The target, a PilT lytic transglycosylase SLT domain protein from Enterobacterales: MQKGRVLLFLHLRSANMNIIPFWLAMSMTTAAQAFCFNEAGAIYQIDPKLLKAIAQQESSLSAREVNINRDKQGRVLSTDYGLMQINSIHIPKLQKMGVIRNQQDLLNQPCLNVKIGAWILAQHLRECGVNWACLGSYNAGFHPRNEKKRLRYAQQIYARYWPIVSGDRRTP

The starting minibinder, 78 residues long: MDKELEEIAEAFLKIFQKLYEMIKKKDPELAKEFMEEFQELESQKDLTEEEFVEKLFNLLLKFFEKGGIPYQFMKKNQ

Folding the sequences together gives this model.
């Protein structure tokens, strides 16, 4: 790998051009497609920048993030997996559809995880409406008692989303 | 919990500043309205931090739309 990078740089130097090397441009494109925000957004007609903001909020863009949801007694209610924190309640249906074999696919296939998250989000928005208030259902569902949780989540996503769409600064 | 809300508030105040400048370039009268509503919100001394953040959020959403800057983050299907 190091030798290949050195040889490529030498070829570009001999061309005496201030252009981004082809392999660097390919690497940036490949990395973006590895998480598939653009592809998932195109499939579900969701702004890819929103999907990225959700992944930043849910997992800090960590493909291996796992969070366990517990009741007051500490018993496991559900588990959230990967970039988009896909809840374990979805696993039986995803298995029946042939989309995943088991929960490990949600961690080992970050592109698949993002596509599944976008599919879930699209269902929520189509059911509730395309607006910021409804976006919070991704985190807190639709139960009336969770209105404040939905609002807080929408605020968190808005705070991450707007810098991305405006280009003001990179979100952490 | 309070730390999370403080981070949101800080982010929203930065968004306010940027959105105000963007609107001002296009529509100074709308920008004046935006600033006046923000100043009115700031003058409310008895708001909790949560209430302030919620009101500020709604103000940002209102002027994001009125300023012609909103992106539809999802297209509605026919």

Two binder helices lie against the target helix bearing Arg152, Gln155, Tyr158 and Trp162, while the binder's tail reaches a largely hydrophobic patch around the target's Leu50, Val130 and Trp132. Nothing here is measured: every structure and outcome is a computed prediction. Each candidate edits the best design so far, initially the starting binder.

Take Leu5 to Glu, Phe12 to Asp, Gln72 to Met and Phe73 to Gln. Leu5 grazes target Arg152, Phe12 rests on target Gln155, Tyr158 and Ala159, Gln72 has no steady partner, and Phe73 fills the hydrophobic patch. How does binding compare?

It is predicted to be far worse, with no reliable pose. Making two contacting rings polar is a likely cause, though no edit is isolated.

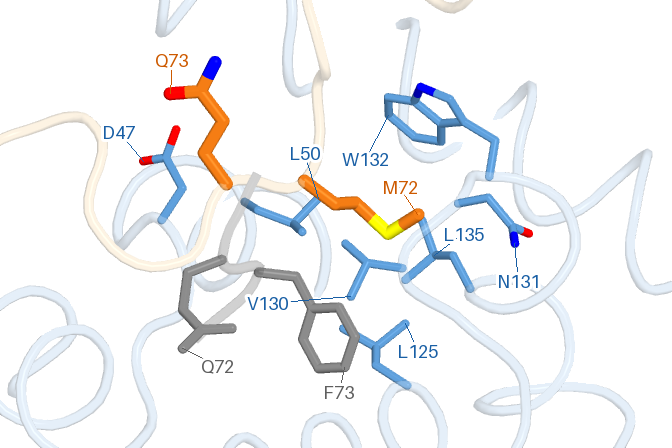
Phe73 to Gln and Gln72 to Met, with old side chains gray, new ones orange, and target residues including Leu50, Val130 and Trp132 blue. Only one of the repeated predictions is pictured each time, with dashes for its possible hydrogen bonds; the text goes by what most predictions agree on, which may be fewer bonds.

Glu54, in the binder's third helix, leans on target Leu151. Does Glu54 to Lys tighten or loosen the complex?

The modelled complex loosens greatly and has no clear arrangement. The new positive charge may be unwelcome near the target's Lys148 and Arg152.

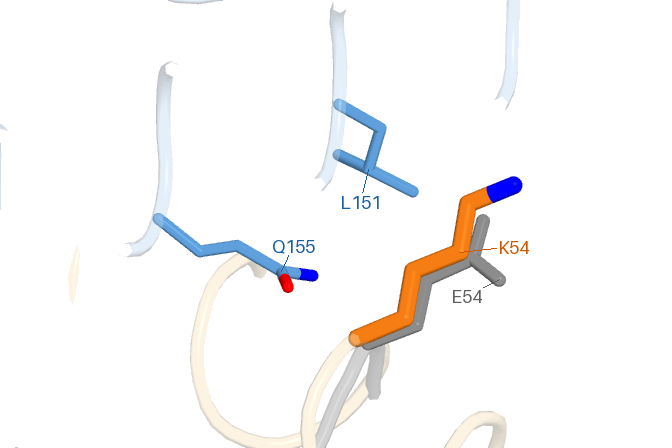
Glu54 to Lys, beside target Leu151 and Gln155.

Imagine changing only Leu61 to Tyr, where the third helix meets target Trp132 and Tyr158. What happens to affinity?

Predicted affinity falls sharply, and the binder's placement becomes uncertain. The space between those rings probably suits leucine better than a bulky ring with a hydroxyl.

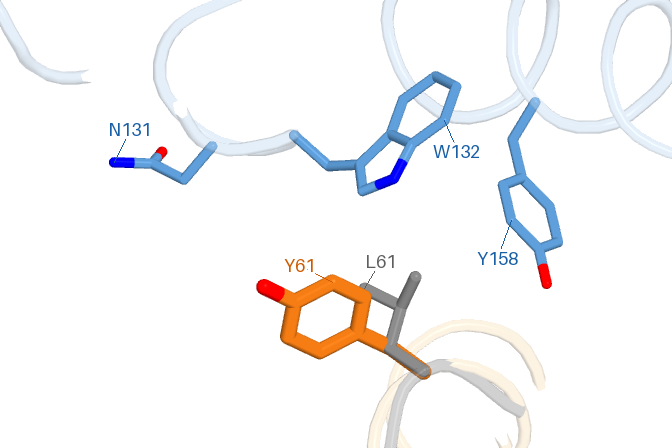
Leu61 to Tyr, with target Asn131, Trp132 and Tyr158.

Does Phe12 to Met, replacing the first helix's ring against target Gln155, Tyr158 and Ala159, make a better or a worse binder?

A worse one, the prediction says. Methionine keeps only the Gln155 contact, suggesting that a flexible chain covers this surface less well than a broad ring.

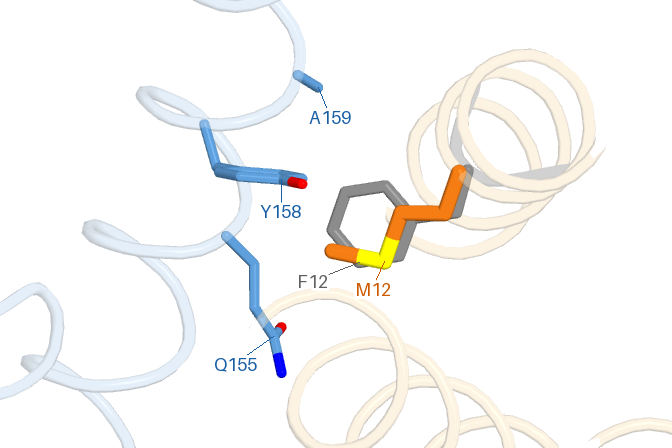
Phe12 to Met, facing target Gln155, Tyr158 and Ala159.

Now combine Phe57 to Asn, Leu60 to Tyr, Phe73 to Leu and Asn77 to Asp. Phe57 nestles among target Trp132, Leu151, Ala154, Gln155 and Tyr158, Leu60 meets that same tyrosine, Phe73 occupies the patch, and Asn77 brushes target Arg126. Does this candidate stick better?

No, computed binding is much weaker, without a dependable pose. Lost aromatic packing at two sites is plausible, but any of the edits could contribute.

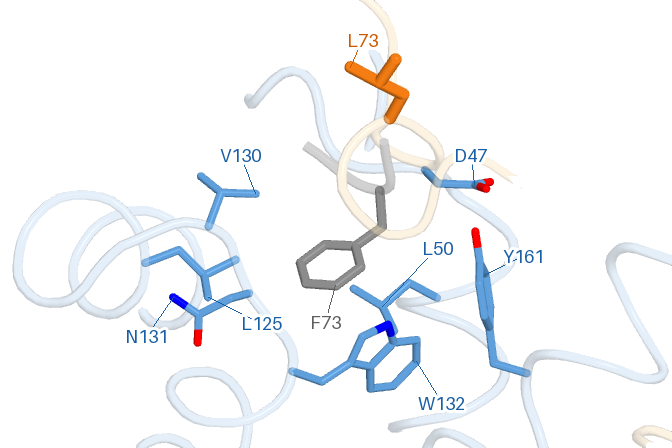
Phe73 to Leu, among target Leu50, Val130 and Trp132.

The binder's Ile8, in the first helix, sits against target Gln155 and Gln156. Following Ile8 to Phe, how does binding compare?

It is predicted to be far worse, and no convincing pose emerges. The ring may be too large to fit between the helices.

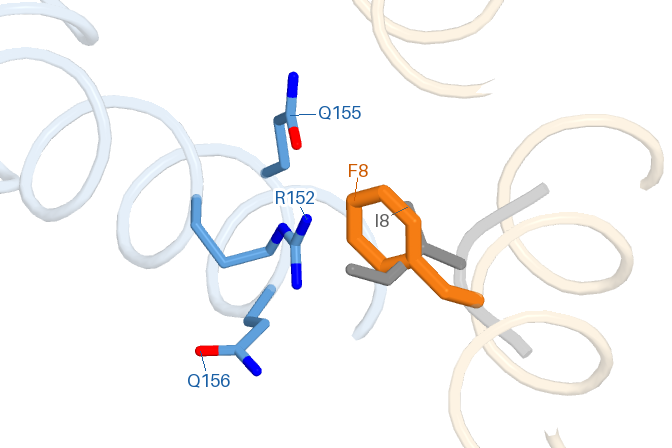
Ile8 to Phe, near target Arg152, Gln155 and Gln156.

Consider Lys14 to Trp, Phe57 to Val, Met74 to Trp and Asn77 to Glu. Lys14 lies near the target's similarly charged Arg169, Phe57 fills its pocket, Met74 contacts target Ile46, Leu125 and their neighbours, and Asn77 skims target Arg126. Tighter or looser?

Much looser in the model, with the pose unresolved. Valine may leave a cavity and tryptophan may crowd the tail's site, outweighing any relief of charge repulsion.

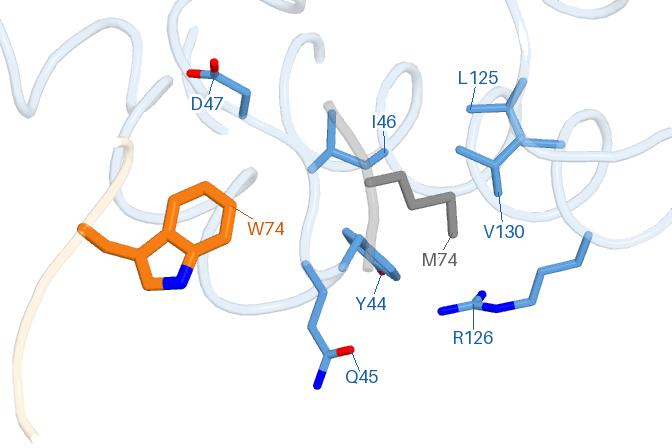
Met74 to Trp, with target Ile46, Leu125, Arg126 and Val130.

Suppose the only edit is Phe57 to Leu, in the pocket lined by target Trp132, Leu151 and Tyr158. Is affinity higher or lower?

Expected affinity is far lower, and the binder cannot be placed reliably. Leucine is still hydrophobic, so the ring's size and shape seem to matter.

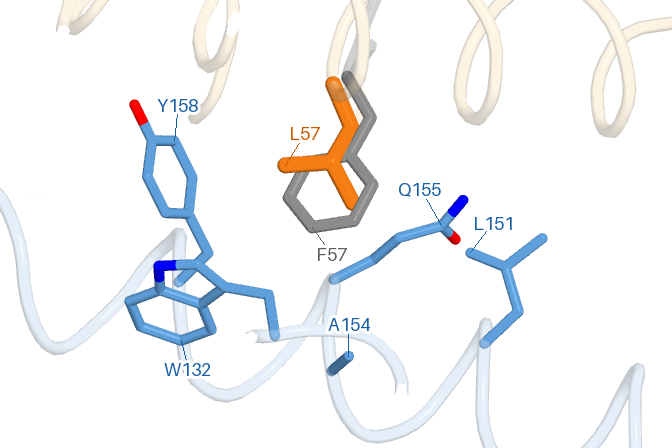
Phe57 to Leu, among target Trp132, Leu151, Ala154, Gln155 and Tyr158.

Met1, at the binder's tip, makes no lasting target contact. Does Met1 to Glu give a better or a worse binder?

Neither: predicted binding is comparable, and the edit is not kept. Glu1 just reaches target Arg152, and binder Glu4 now packs against that arginine. A loose chain end probably adds little.

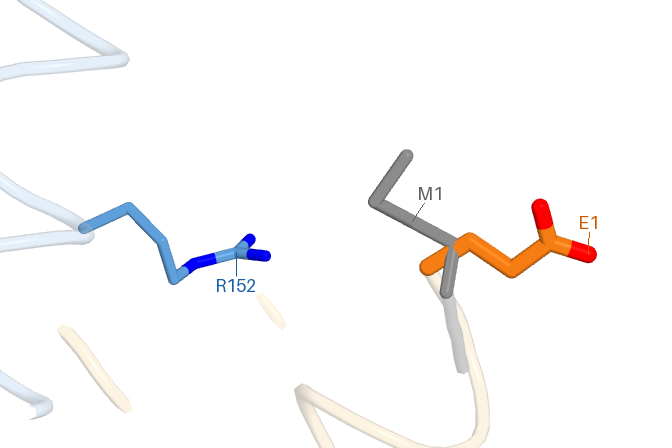
Met1 to Glu, with target Arg152.

Ile69, in the loop after the binder's third helix, also lacks a steady target partner. Does Ile69 to Phe help the binder stick?

Yes, predicted binding improves, and this becomes the best design so far. Phe69 has no steady contact here either. Elsewhere, binder Glu4 gains packing against target Arg152 and Gln156, while binder Lys76 leaves target Val130. These contacts do not clearly explain the gain, which may be indirect.

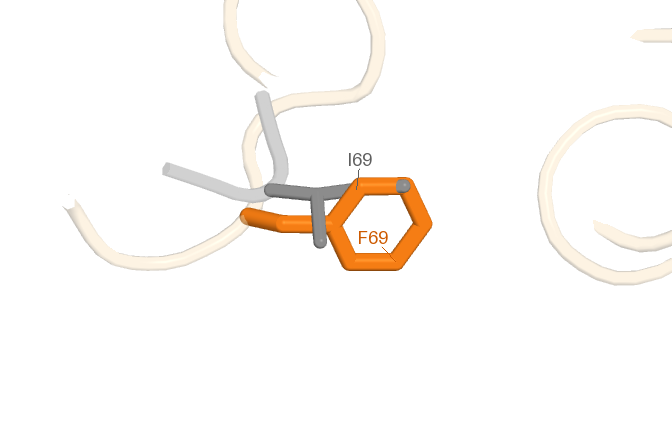
Ile69 to Phe, with no target residue near enough to draw.

Ala11, in the binder's first helix, lightly touches target Ala159. After Ala11 to Gly, how does binding compare?

It is far worse in the prediction. The light contact disappears, the pose shifts, and binder Glu4 stops packing against target Gln156. Glycine's flexibility may destabilize the helix.

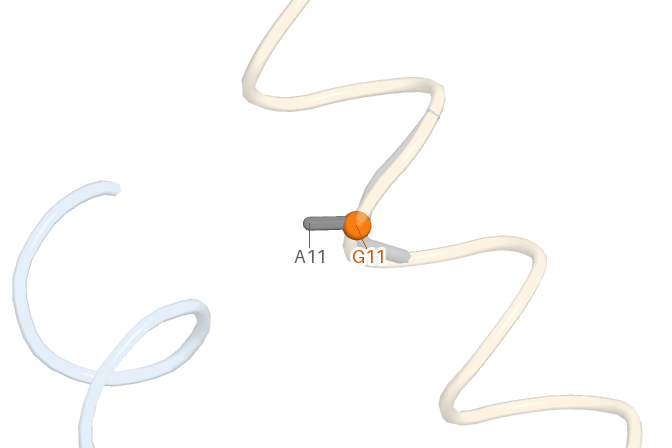
Ala11 to Gly, with no target residue within drawing range.

Return to the binder's Ile8, against target Gln155 and Gln156. Does Ile8 to Thr tighten or loosen the complex?

It loosens the modelled complex. Threonine only grazes both glutamines, and binder Glu4 and Leu5 lose their packing against target Arg152. With phenylalanine also disfavored, this position appears to want a medium-sized hydrophobic side chain.

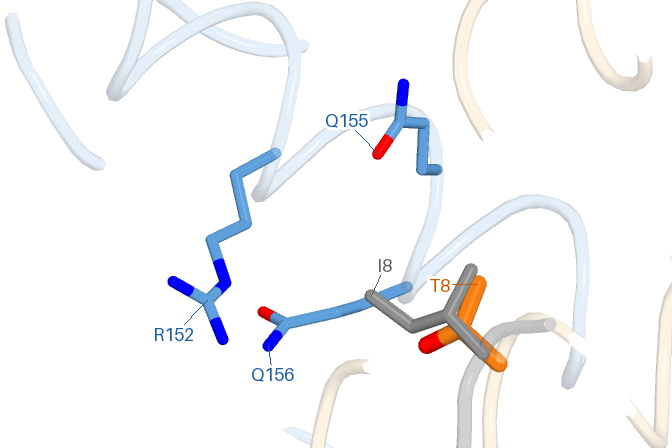
Ile8 to Thr, beside target Arg152, Gln155 and Gln156.

Picture a candidate with Leu5 to Phe, Ala11 to Leu, Phe12 to Asp and Phe64 to Ile. Leu5 now rests on target Arg152, Ala11 and Phe12 lie by target Ala159, and Phe64 meets target Trp162. Where does affinity go?

Computed affinity drops steeply, leaving no trustworthy pose. Aspartate at 12 is a suspect, since even methionine falls short there, but crowding or lost packing from the other edits may contribute.

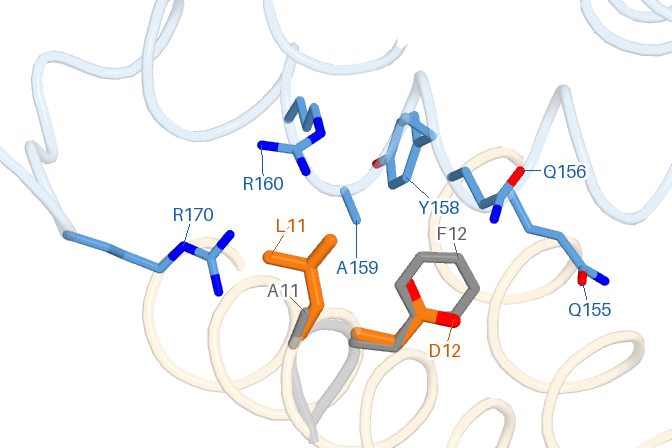
Phe12 to Asp and Ala11 to Leu, near target Gln155, Tyr158 and Ala159.

What about Ile15 to Lys, Glu54 to Asp, Leu60 to Val and Phe73 to Trp? Ile15 contacts target Tyr158 and Trp162, Glu54 meets target Leu151, Leu60 touches target Tyr158, and Phe73 sits in the patch. Better or worse?

Far worse, by prediction, with no settled placement. A charge against aromatic rings, two shortened side chains and an enlarged ring could each spoil the fit.

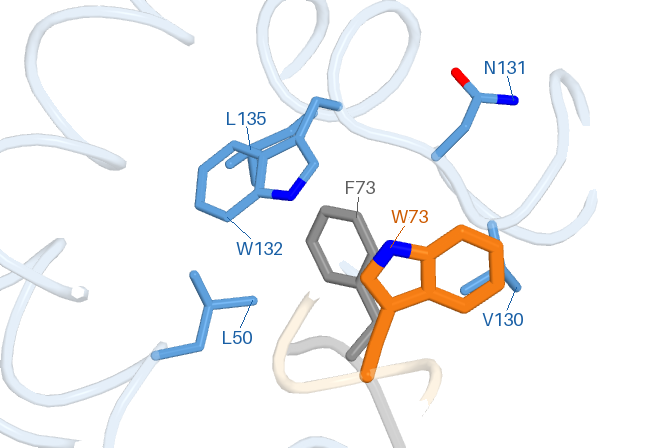
Phe73 to Trp, among target Leu50, Val130, Trp132 and Leu135.

Lys18, in the binder's first helix, currently lies against target Trp162. Does Lys18 to Asp make the binder stick better?

No, predicted binding stays roughly level, so the edit is set aside. Aspartate keeps the packing and adds a hydrogen bond to Trp162, the pose shifts, and binder Met74 gains contact with target Arg126. The new bond may only repay the cost of displacing water.

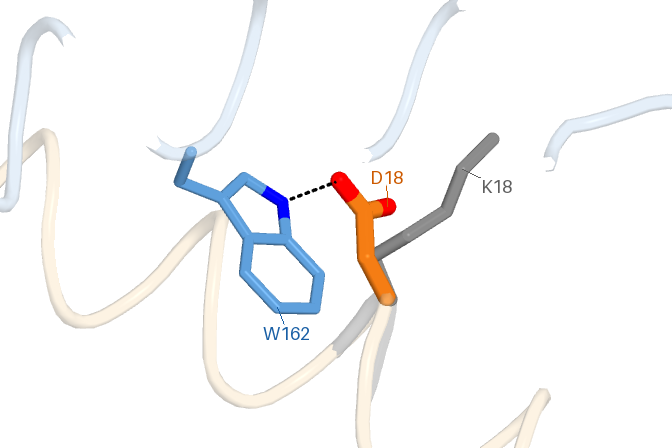
Lys18 to Asp, beside target Trp162.

With Lys18 to Met instead, at that same contact with target Trp162, how does binding compare?

It is predicted to be worse. Methionine only skims target Trp162 and Ser166. Binder Glu4 and Leu5 lose packing against target Arg152, although binder Lys76 regains target Val130. This position may prefer a charged or polar tip.

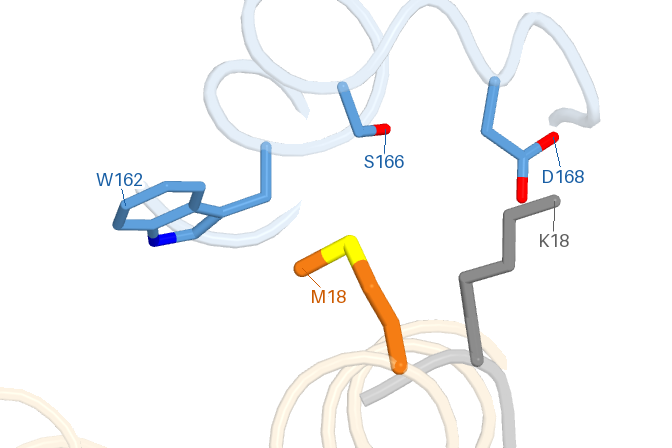
Lys18 to Met, with target Trp162, Ser166 and Asp168.

Try Lys18 to Asp, Leu19 to Gln, Met22 to Gln and Lys75 to Arg together. The first three old residues rest on target Trp162, while Lys75, in the tail, currently has no steady contact. Does the complex tighten or loosen?

The modelled complex tightens, and all four edits are kept. The three helix positions still pack against Trp162, with Asp18 hydrogen bonding to it and Gln19 to target Tyr158. Arg75 makes a backbone hydrogen bond with target Gln45, as Lys75 does in the starting design. Target Tyr158 trades binder Phe12 and Ile15 for Phe64. Pairing the polar groups of the target's rings may help, but no single edit earns the credit, and Asp18 alone makes little difference.

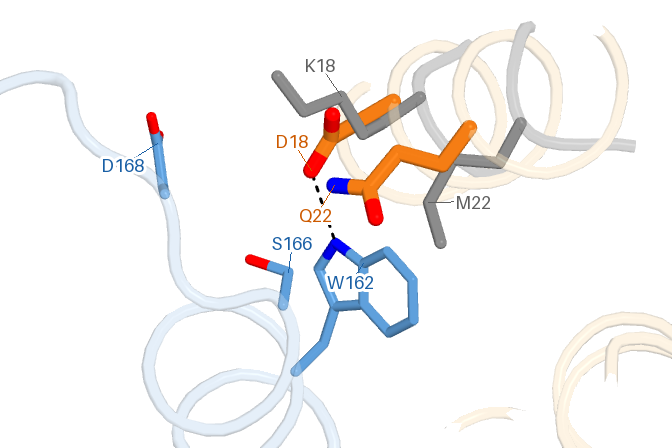
Lys18 to Asp and Met22 to Gln, near target Trp162, Ser166 and Asp168.

The best design overall carries those four edits plus Ile69 to Phe, whose ring now reaches target Trp162. It is predicted to bind far better than the start, with a confidently modelled interface.

Its sequence: MDKELEEIAEAFLKIFQDQYEQIKKKDPELAKEFMEEFQELESQKDLTEEEFVEKLFNLLLKFFEKGGFPYQFMRKNQ

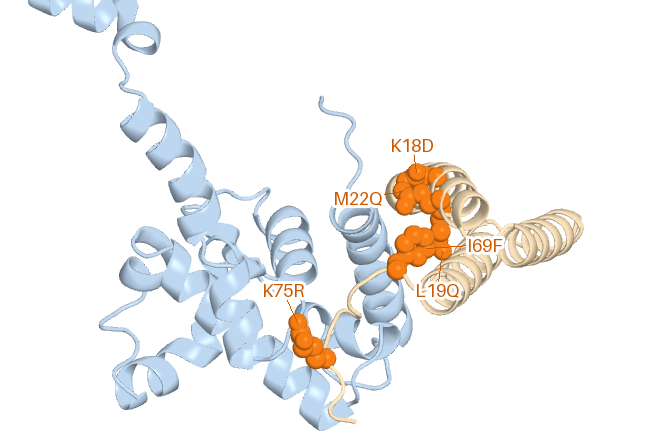
The whole final complex, with the target pale blue, the binder pale orange and side chains that differ from the start as orange spheres.

So what does this target want? The predictions favor a closely fitted hydrophobic centre on the binder: aromatic Phe57 and aliphatic Leu61 against target Trp132 and Tyr158, with aromatic Phe12 and medium-sized Ile8 along target Gln155. In the tail, they favor a ring at 69. Phe73 and Met74 cover the hydrophobic patch, though neither is tested alone.

Around that centre, they favor acidic Glu54, helix-supporting Ala11 and, as a group alongside Arg75, polar residues at binder positions 18, 19 and 22 around target Trp162. They disfavor shrinking or enlarging the central side chains, putting lysine at 54 or methionine at 18, and introducing glycine at 11.